Designing a minibinder against a bacterial STAS/SEC14 domain-containing protein

Target sequence: MKVTFESNQKYILVHAKGKIKPQAAKELFVRLLGFCTDKKIFKVIVDYRDVVGYPTIIDRLDYLKGVDAFHQTYLKLDMPKLRIAYVAPINLEITEPVVVDQREKLSFDSAATHDFESAKKWIMKEST

Starting binder sequence: MSKIVKKALKALKKLVKLFIELLKDDDDDDDDDDDDEESFYEAMQSFLRILKKMYKKIAKKAQ

A model of the two together, with the target as the first chain:
């Protein structure tokens, strides 16, 4: 999976292409958090529209559990809360973050959409 | 101050453990892998930068 990072004064844009693997997604989370730390920008759009491969629901839940535990500990080090919007390919069924939240709450704000402009609007809203 | 620093160091140690657990070998190995090796290297570099920054914050509080 090949990844590029861009930033402006408001958010970080991550563009990915190639085959998405569970490990590559976990590695990407650490990379984007490092980029957030360096730039002091904690709003991120991850654009997955050009990736191939479809992670199972089990893979997605495992991903979220792992990155959430990492982010919880990151927050204890007096760091700002992360806000991530994922832009998924149109043919991938989006499971709302609610599926993950039914049994555990994420320590970061997250959303998924098929539409990049919707992700931009959501990322700029204030989190609670 | 010593209590605050001690808690911060404990959190830093846990972050290292969680990084190792997050990236340990439950990945698939499909052998098209030059991008995968570079991705892991970049993730490690990003993590080390996070650790360096946090260690500096803790050290500053200890002074």
């Amino acid at each position: 999976m090949k990844v590029t990072f861009e930033s402006n004064q408001k958010y970080i844009l991550v563009h990915a292409k190639g085959k998405i693997k569970p490990q590559a997604a976990k590695e990407l989370f650490v990379r984007l958090l490092g980029f957030c730390t360096d730039k002091k920008i904690f709003k991120v759009i991850v654009d997955y529209r050009d990736v191939v491969g479809y992670p199972t629901i089990i893979d997605r839940l495992d991903y979220l559990k792992g990155v959430d535990a990492f982010h919880q500990t990151y927050l204890k080090l007096d760091m700002p809360k992360l806000r991530i919007a994922y832009v998924a390919p149109i043919n991938l069924e989006i499971t709302e973050p609610v599926v993950v939240d039914q049994r555990e709450k994420l320590s970061f704000d997250s959303a998924a959409t098929h539409d990049f402009e919707s992700a931009k609007k959501w990322i700029m809203k204030e989190s609670t | 101050m010593s209590k605050i620093v001690k808690k911060a160091l404990k959190a830093l140690k846990k972050l290292v453990k969680l990084f190792i657990e997050l990236l340990k070998d439950d990945d698939d190995d499909d052998d098209d892998d030059d991008d995968d090796e570079e991705s892991f290297y970049e993730a490690m570099q990003s993590f080390l930068r996070i650790l360096k920054k946090m260690y500096k914050k803790i050290a500053k509080k200890a002074q």

All structures and effects on binding described here are computed, and none has been tested by experiment.

Q: Suppose someone swaps in L23P on the starting binder, our first template. Would that be a predicted upgrade for binding?

A: No, a large downgrade. In the binder's first helix, L23 rests against target K26 and E27 and hydrogen-bonds to target Q23 through the backbone. With proline, the binder cannot be placed reliably. Proline lacks a backbone NH and leucine's reach, so it may disturb both helix and packing.

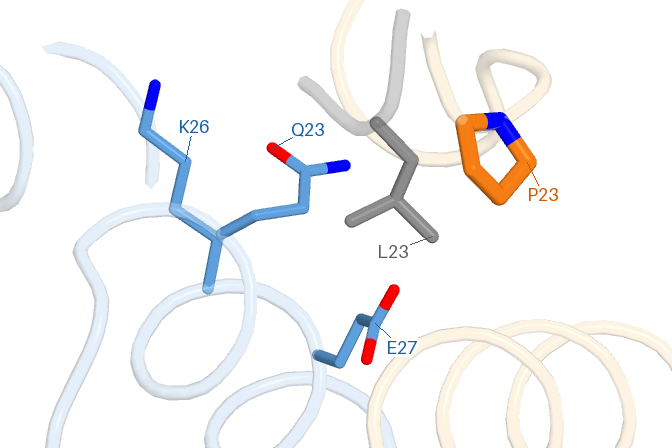
L23P near target Q23, K26 and E27, with the variant laid onto the earlier pose, the old side chain gray, the new one orange and target residues blue. The close-ups each come from a single predicted structure, whose polar contacts are dashed; the description keeps to bonds found in a majority of the models.

Q: What does F19Y+R49K do to complex formation with the target?

A: It is predicted to leave it about the same. In the first helix, tyrosine keeps phenylalanine's contacts with target V30 and F70. In the second, lysine loses arginine's salt bridge to target D38 and finds no lasting partner. That bridge seems dispensable, unless the substitutions offset each other. The template stays.

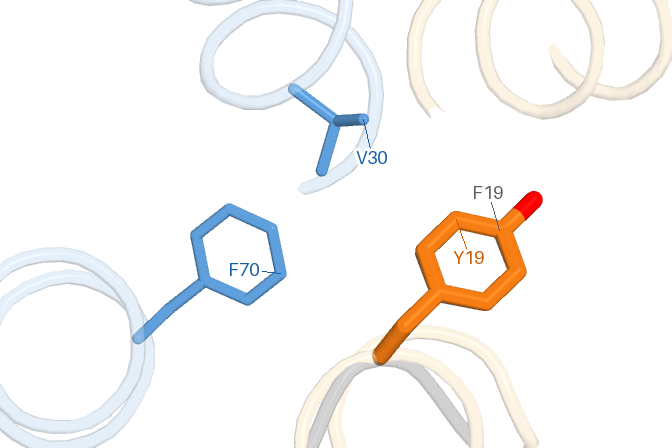
F19Y beside target V30 and F70.

Q: Quick check on F47I: predicted gain, loss, or wash?

A: A large loss. Binder position 47, in the second helix, touches target F70 with either side chain, while binder M54 loses contact with target Y74. Isoleucine is hydrophobic too, but its shorter, branched shape probably fills this space less well than a flat ring.

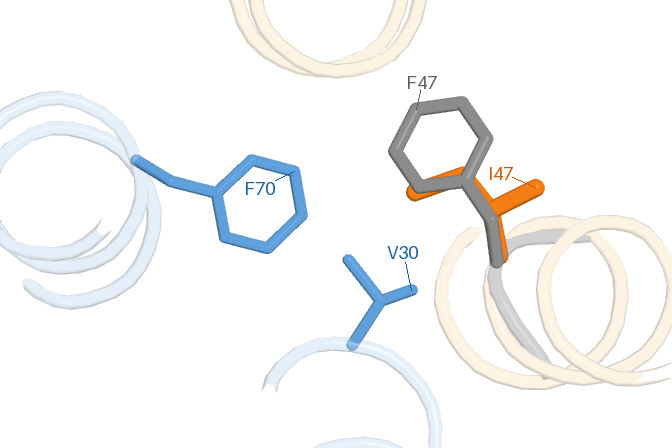
F47I with target V30 and F70.

Q: Would swapping in F47S be expected to upgrade binding?

A: No, it is a large downgrade. Where the template's ring meets target F70, small, polar serine offers little to pack against, and no dependable binding pose emerges. Together with isoleucine, this suggests a need for a large aromatic side chain. F47 stays.

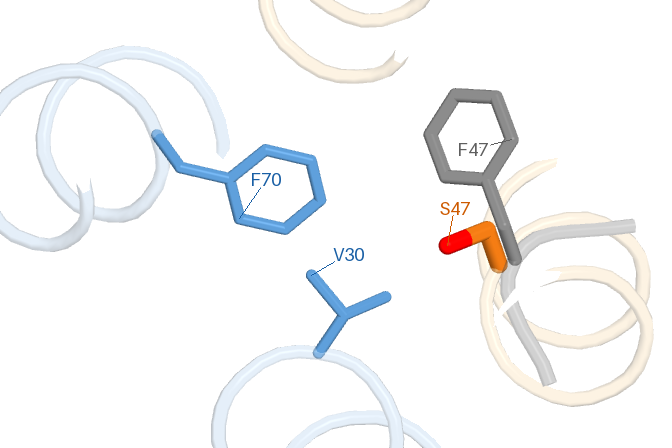
F47S with target V30 and F70.

Q: Predict the effect of S39N on complex formation.

A: Complex formation is predicted to be favored. Binder S39, early in the second helix, hydrogen-bonds to target E27. Asparagine instead bonds to target R31 and the backbone of target M1, and binder D35 comes to touch M1 too. The longer amide, both donor and acceptor, plausibly ties this end of the helix to the target's N-terminus. This variant becomes the template.

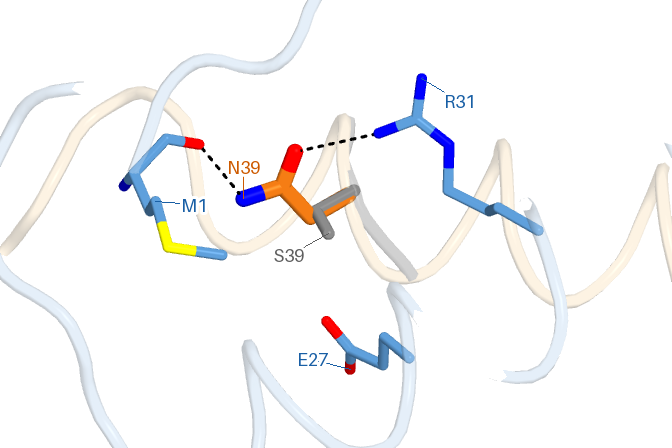
S39N among target M1, E27 and R31.

Q: Is L15H a computed gain, loss, or wash?

A: A loss. In the first helix, binder L15 nestles among target F70, T73 and Y74. Histidine keeps those neighbors and adds hydrogen bonds to T73 and the F70 backbone. Elsewhere, the binder gains contacts with target F70 and L77, while its S46 leaves target R31. Burying a polar ring in this largely hydrophobic patch may cost more than the new bonds repay, and L15 stays.

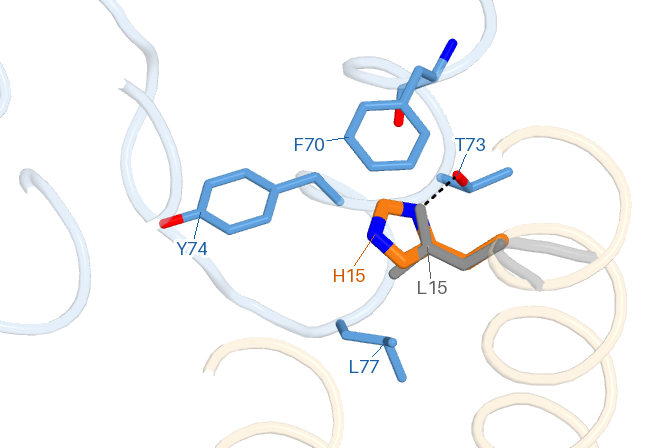
L15H against target F70, T73, Y74 and L77.

Q: Suppose we swap in K24Y+E42D. Is that a predicted upgrade?

A: No, a downgrade. Binder position 24, in the loop, only grazes target Q23 before and after. In the second helix, aspartate keeps E42's contact with target R31 and adds a salt bridge, while binder D35 loses touch with target M1. Aspartate suits helices less well than glutamate, but the contacts give no clear explanation, and neither substitution can be blamed alone. Both are dropped.

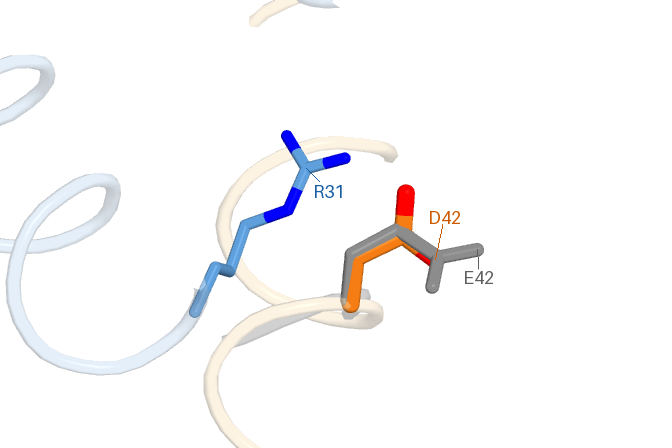
E42D next to target R31.

Q: How should E42R affect complex formation?

A: It is predicted to make little difference. Arginine lies against target R31 as glutamate does, although it brings like charges together. Flexible side chains may be able to touch while turning their charges toward water, so charge here appears to matter little. The template keeps E42.

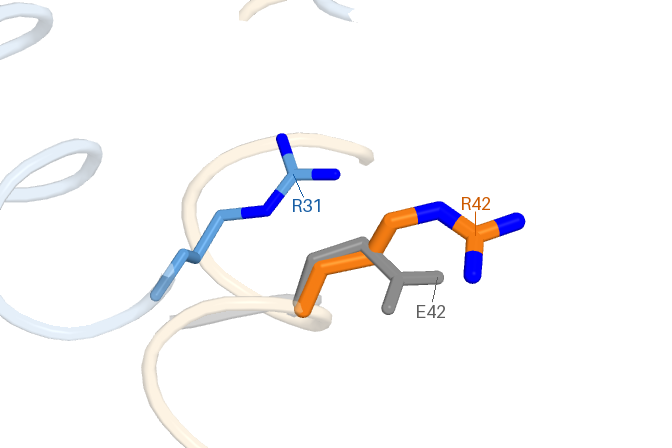
E42R next to target R31.

Q: Now A8K+A11L: predicted gain, loss, or wash?

A: A gain. In the first helix, binder A8 only brushes target L77, whereas lysine forms a salt bridge with target D78 and a hydrogen bond to the backbone of target K76. Leucine at binder position 11 extends alanine's contact with L77 to target T73 and K76. Binder K61 also pairs with D78. Longer side chains seem to reach surface the alanines leave unused, though the credit cannot be divided. Both enter the template.

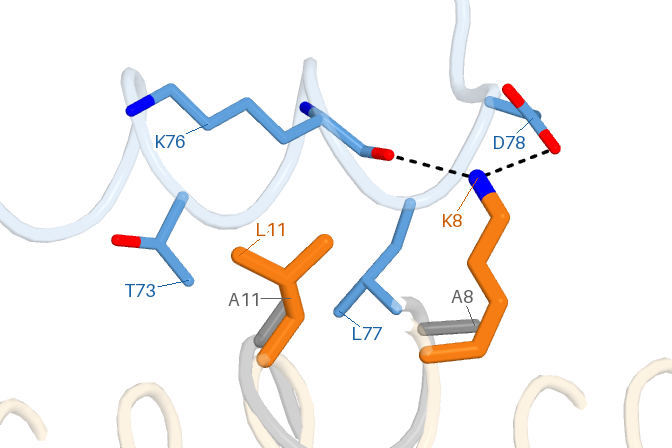
A8K+A11L with target T73, K76, L77 and D78.

Q: If someone swaps in S46A, does the modeled binding get an upgrade?

A: No, more of a wash. Serine and alanine both sit against target V30 and R31 from the second helix, suggesting that the hydroxyl adds little. Binder K14 is no longer close to the like charge of target K76, with no evident benefit. S46 stays.

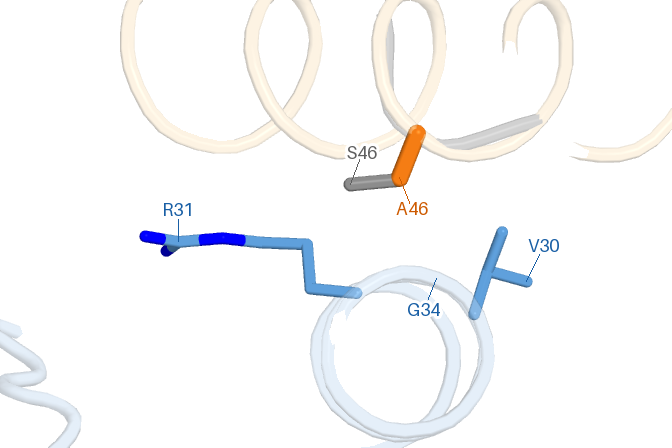
S46A near target V30, R31 and G34.

Q: What would D35E do to complex formation?

A: It is expected to stay much the same. Near the start of the second helix, both acids touch target M1 and K2. The longer glutamate adds a hydrogen bond to the M1 backbone, but binder N39 loses its bond to target R31. The changes may cancel, and the template keeps D35.

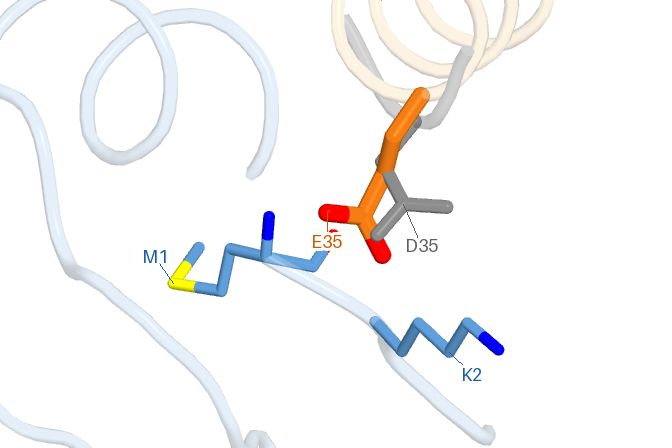
D35E beside target M1 and K2.

Q: Quick check on M54A: gain, loss, or wash in the prediction?

A: A gain. Binder M54, in the second helix, contacts target Y74, L77 and M79, and alanine retains only L77. However, binder K53 and K57 now lie against M79, and K57 against target D78. K53 gives up its hydrogen bond to the backbone of target T37, and binder K14 is no longer close to the like-charged target K76. Removing bulk may let the helix settle closer to the target's D78 and M79 loop. This is the new template.

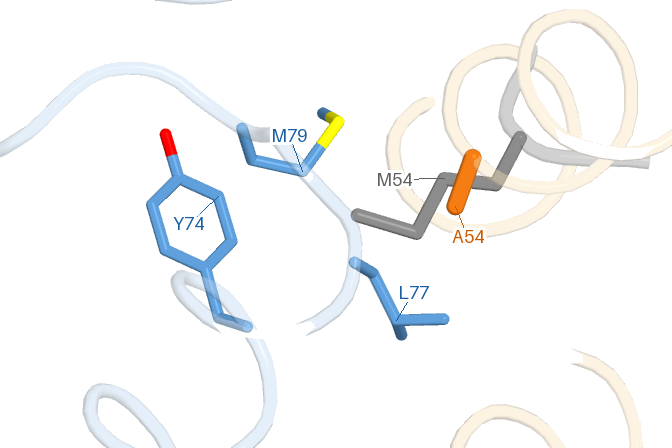
M54A facing target Y74, L77 and M79.

Q: Suppose the swap is E37M+F40Y. Would we predict an upgrade?

A: No, more of a wash. Both lie in the binder's second helix. Position 37 has no persistent target partner as glutamate or methionine, and position 40 only skims target E27 with either ring. There seems to be little interface here to alter, and neither substitution is kept.

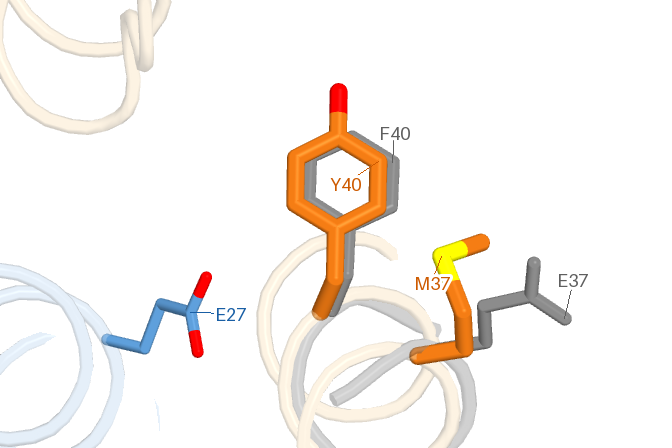
E37M+F40Y with target E27.

Q: Predict the effect of F40Y alone on complex formation.

A: The model leaves it essentially unchanged. The ring again just brushes target E27, and binder D31 picks up a contact with target K21 without apparent benefit. This suggests that the paired variant hides no sizable opposing effects. F40 stays.

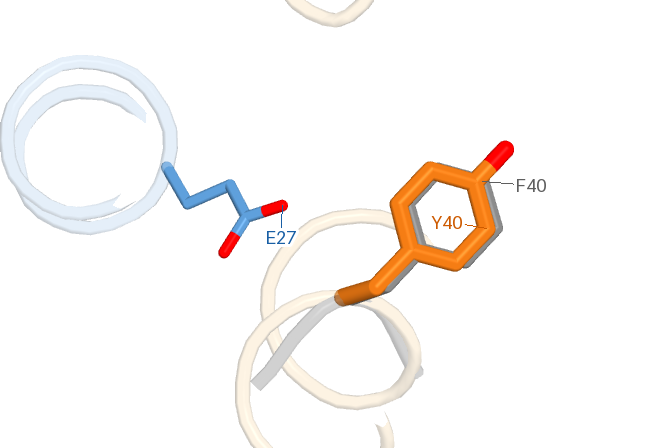
F40Y near target E27.

Q: And L15P: computed gain, loss, or wash?

A: A large loss. Binder L15 touches target F70, T73, Y74 and L77, but proline misses both aromatic rings. Binder K8 loses its bonds to target K76 and D78, and binder L11 leaves T73, although binder L22 gains contact with F70. Proline probably distorts the first helix as well as underfilling the patch. Leucine outperforms both replacements and remains.

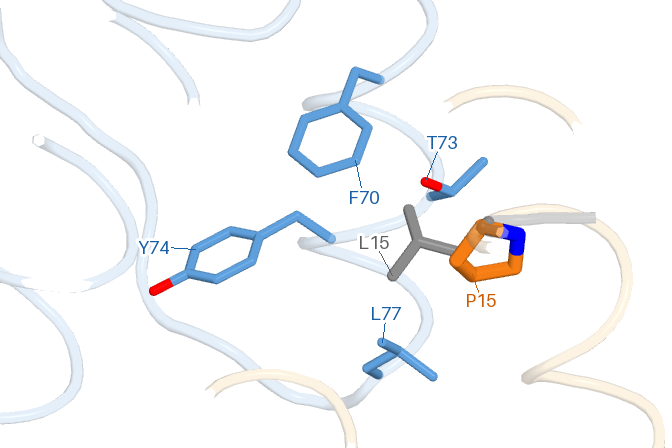
L15P against target F70, T73, Y74 and L77.

Q: Would swapping in D27E be an expected upgrade for binding?

A: No, about a wash. Binder position 27 lies in the acidic loop, and neither side chain holds a contact with the target. An extra methylene with the same charge presumably has nothing to act on, and the template is unchanged.

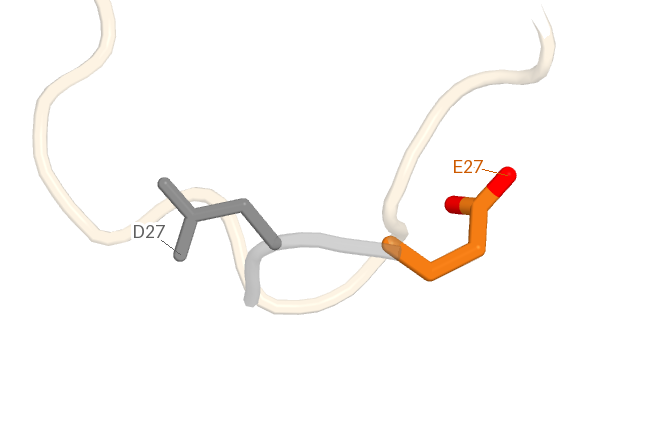
D27E with the old binder laid onto the new pose and no target residue close enough to draw.

Q: What happens to complex formation with K14L?

A: It is predicted to be largely unaffected. From the first helix, both lysine and leucine lean on target T73. Lysine's hydrocarbon stem probably already supplies what leucine offers, so K14 stays.

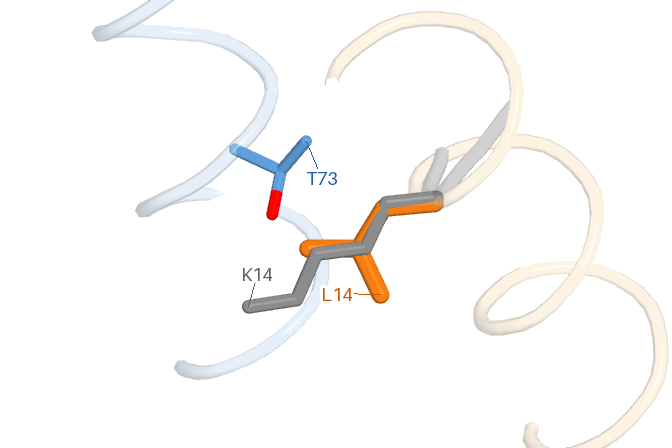
K14L beside target T73.

The best design is A8K+A11L+S39N+M54A, predicted to bind far better than the starting binder, with a confidently modeled interface.

Final binder sequence: MSKIVKKKLKLLKKLVKLFIELLKDDDDDDDDDDDDEENFYEAMQSFLRILKKAYKKIAKKAQ

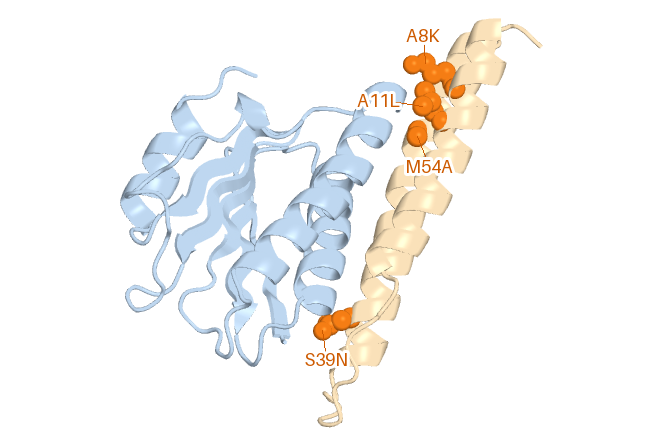
The whole final complex, with the target pale blue, the binder pale orange and side chains that differ from the start as orange spheres.

For this target, the predictions favor a hydrophobic face spread across two intact helices. Binder L15 covers target F70, T73, Y74 and L77, and aromatic F47 meets F70, while L23 rests on target K26 and E27. Every replacement tried at these binder positions weakens predicted binding. Binder L18, L22 and I50 extend that face, though they are never varied.

Around target K76 through M79, the predictions favor lysine at binder position 8 together with leucine at 11, and a small alanine at 54. Near target M1 and R31, they favor asparagine at binder position 39. The substitutions tried at binder positions 14, 19, 27, 35, 37, 40, 46 and 49 change little, as does reversing the charge at 42.

The predictions argue against proline at binder positions 15 and 23, a polar ring at 15, a smaller nonaromatic side chain at 47, and the pair K24Y+E42D. An added hydrogen bond or salt bridge does not by itself improve predicted binding, and how well a side chain fits its space appears to matter more.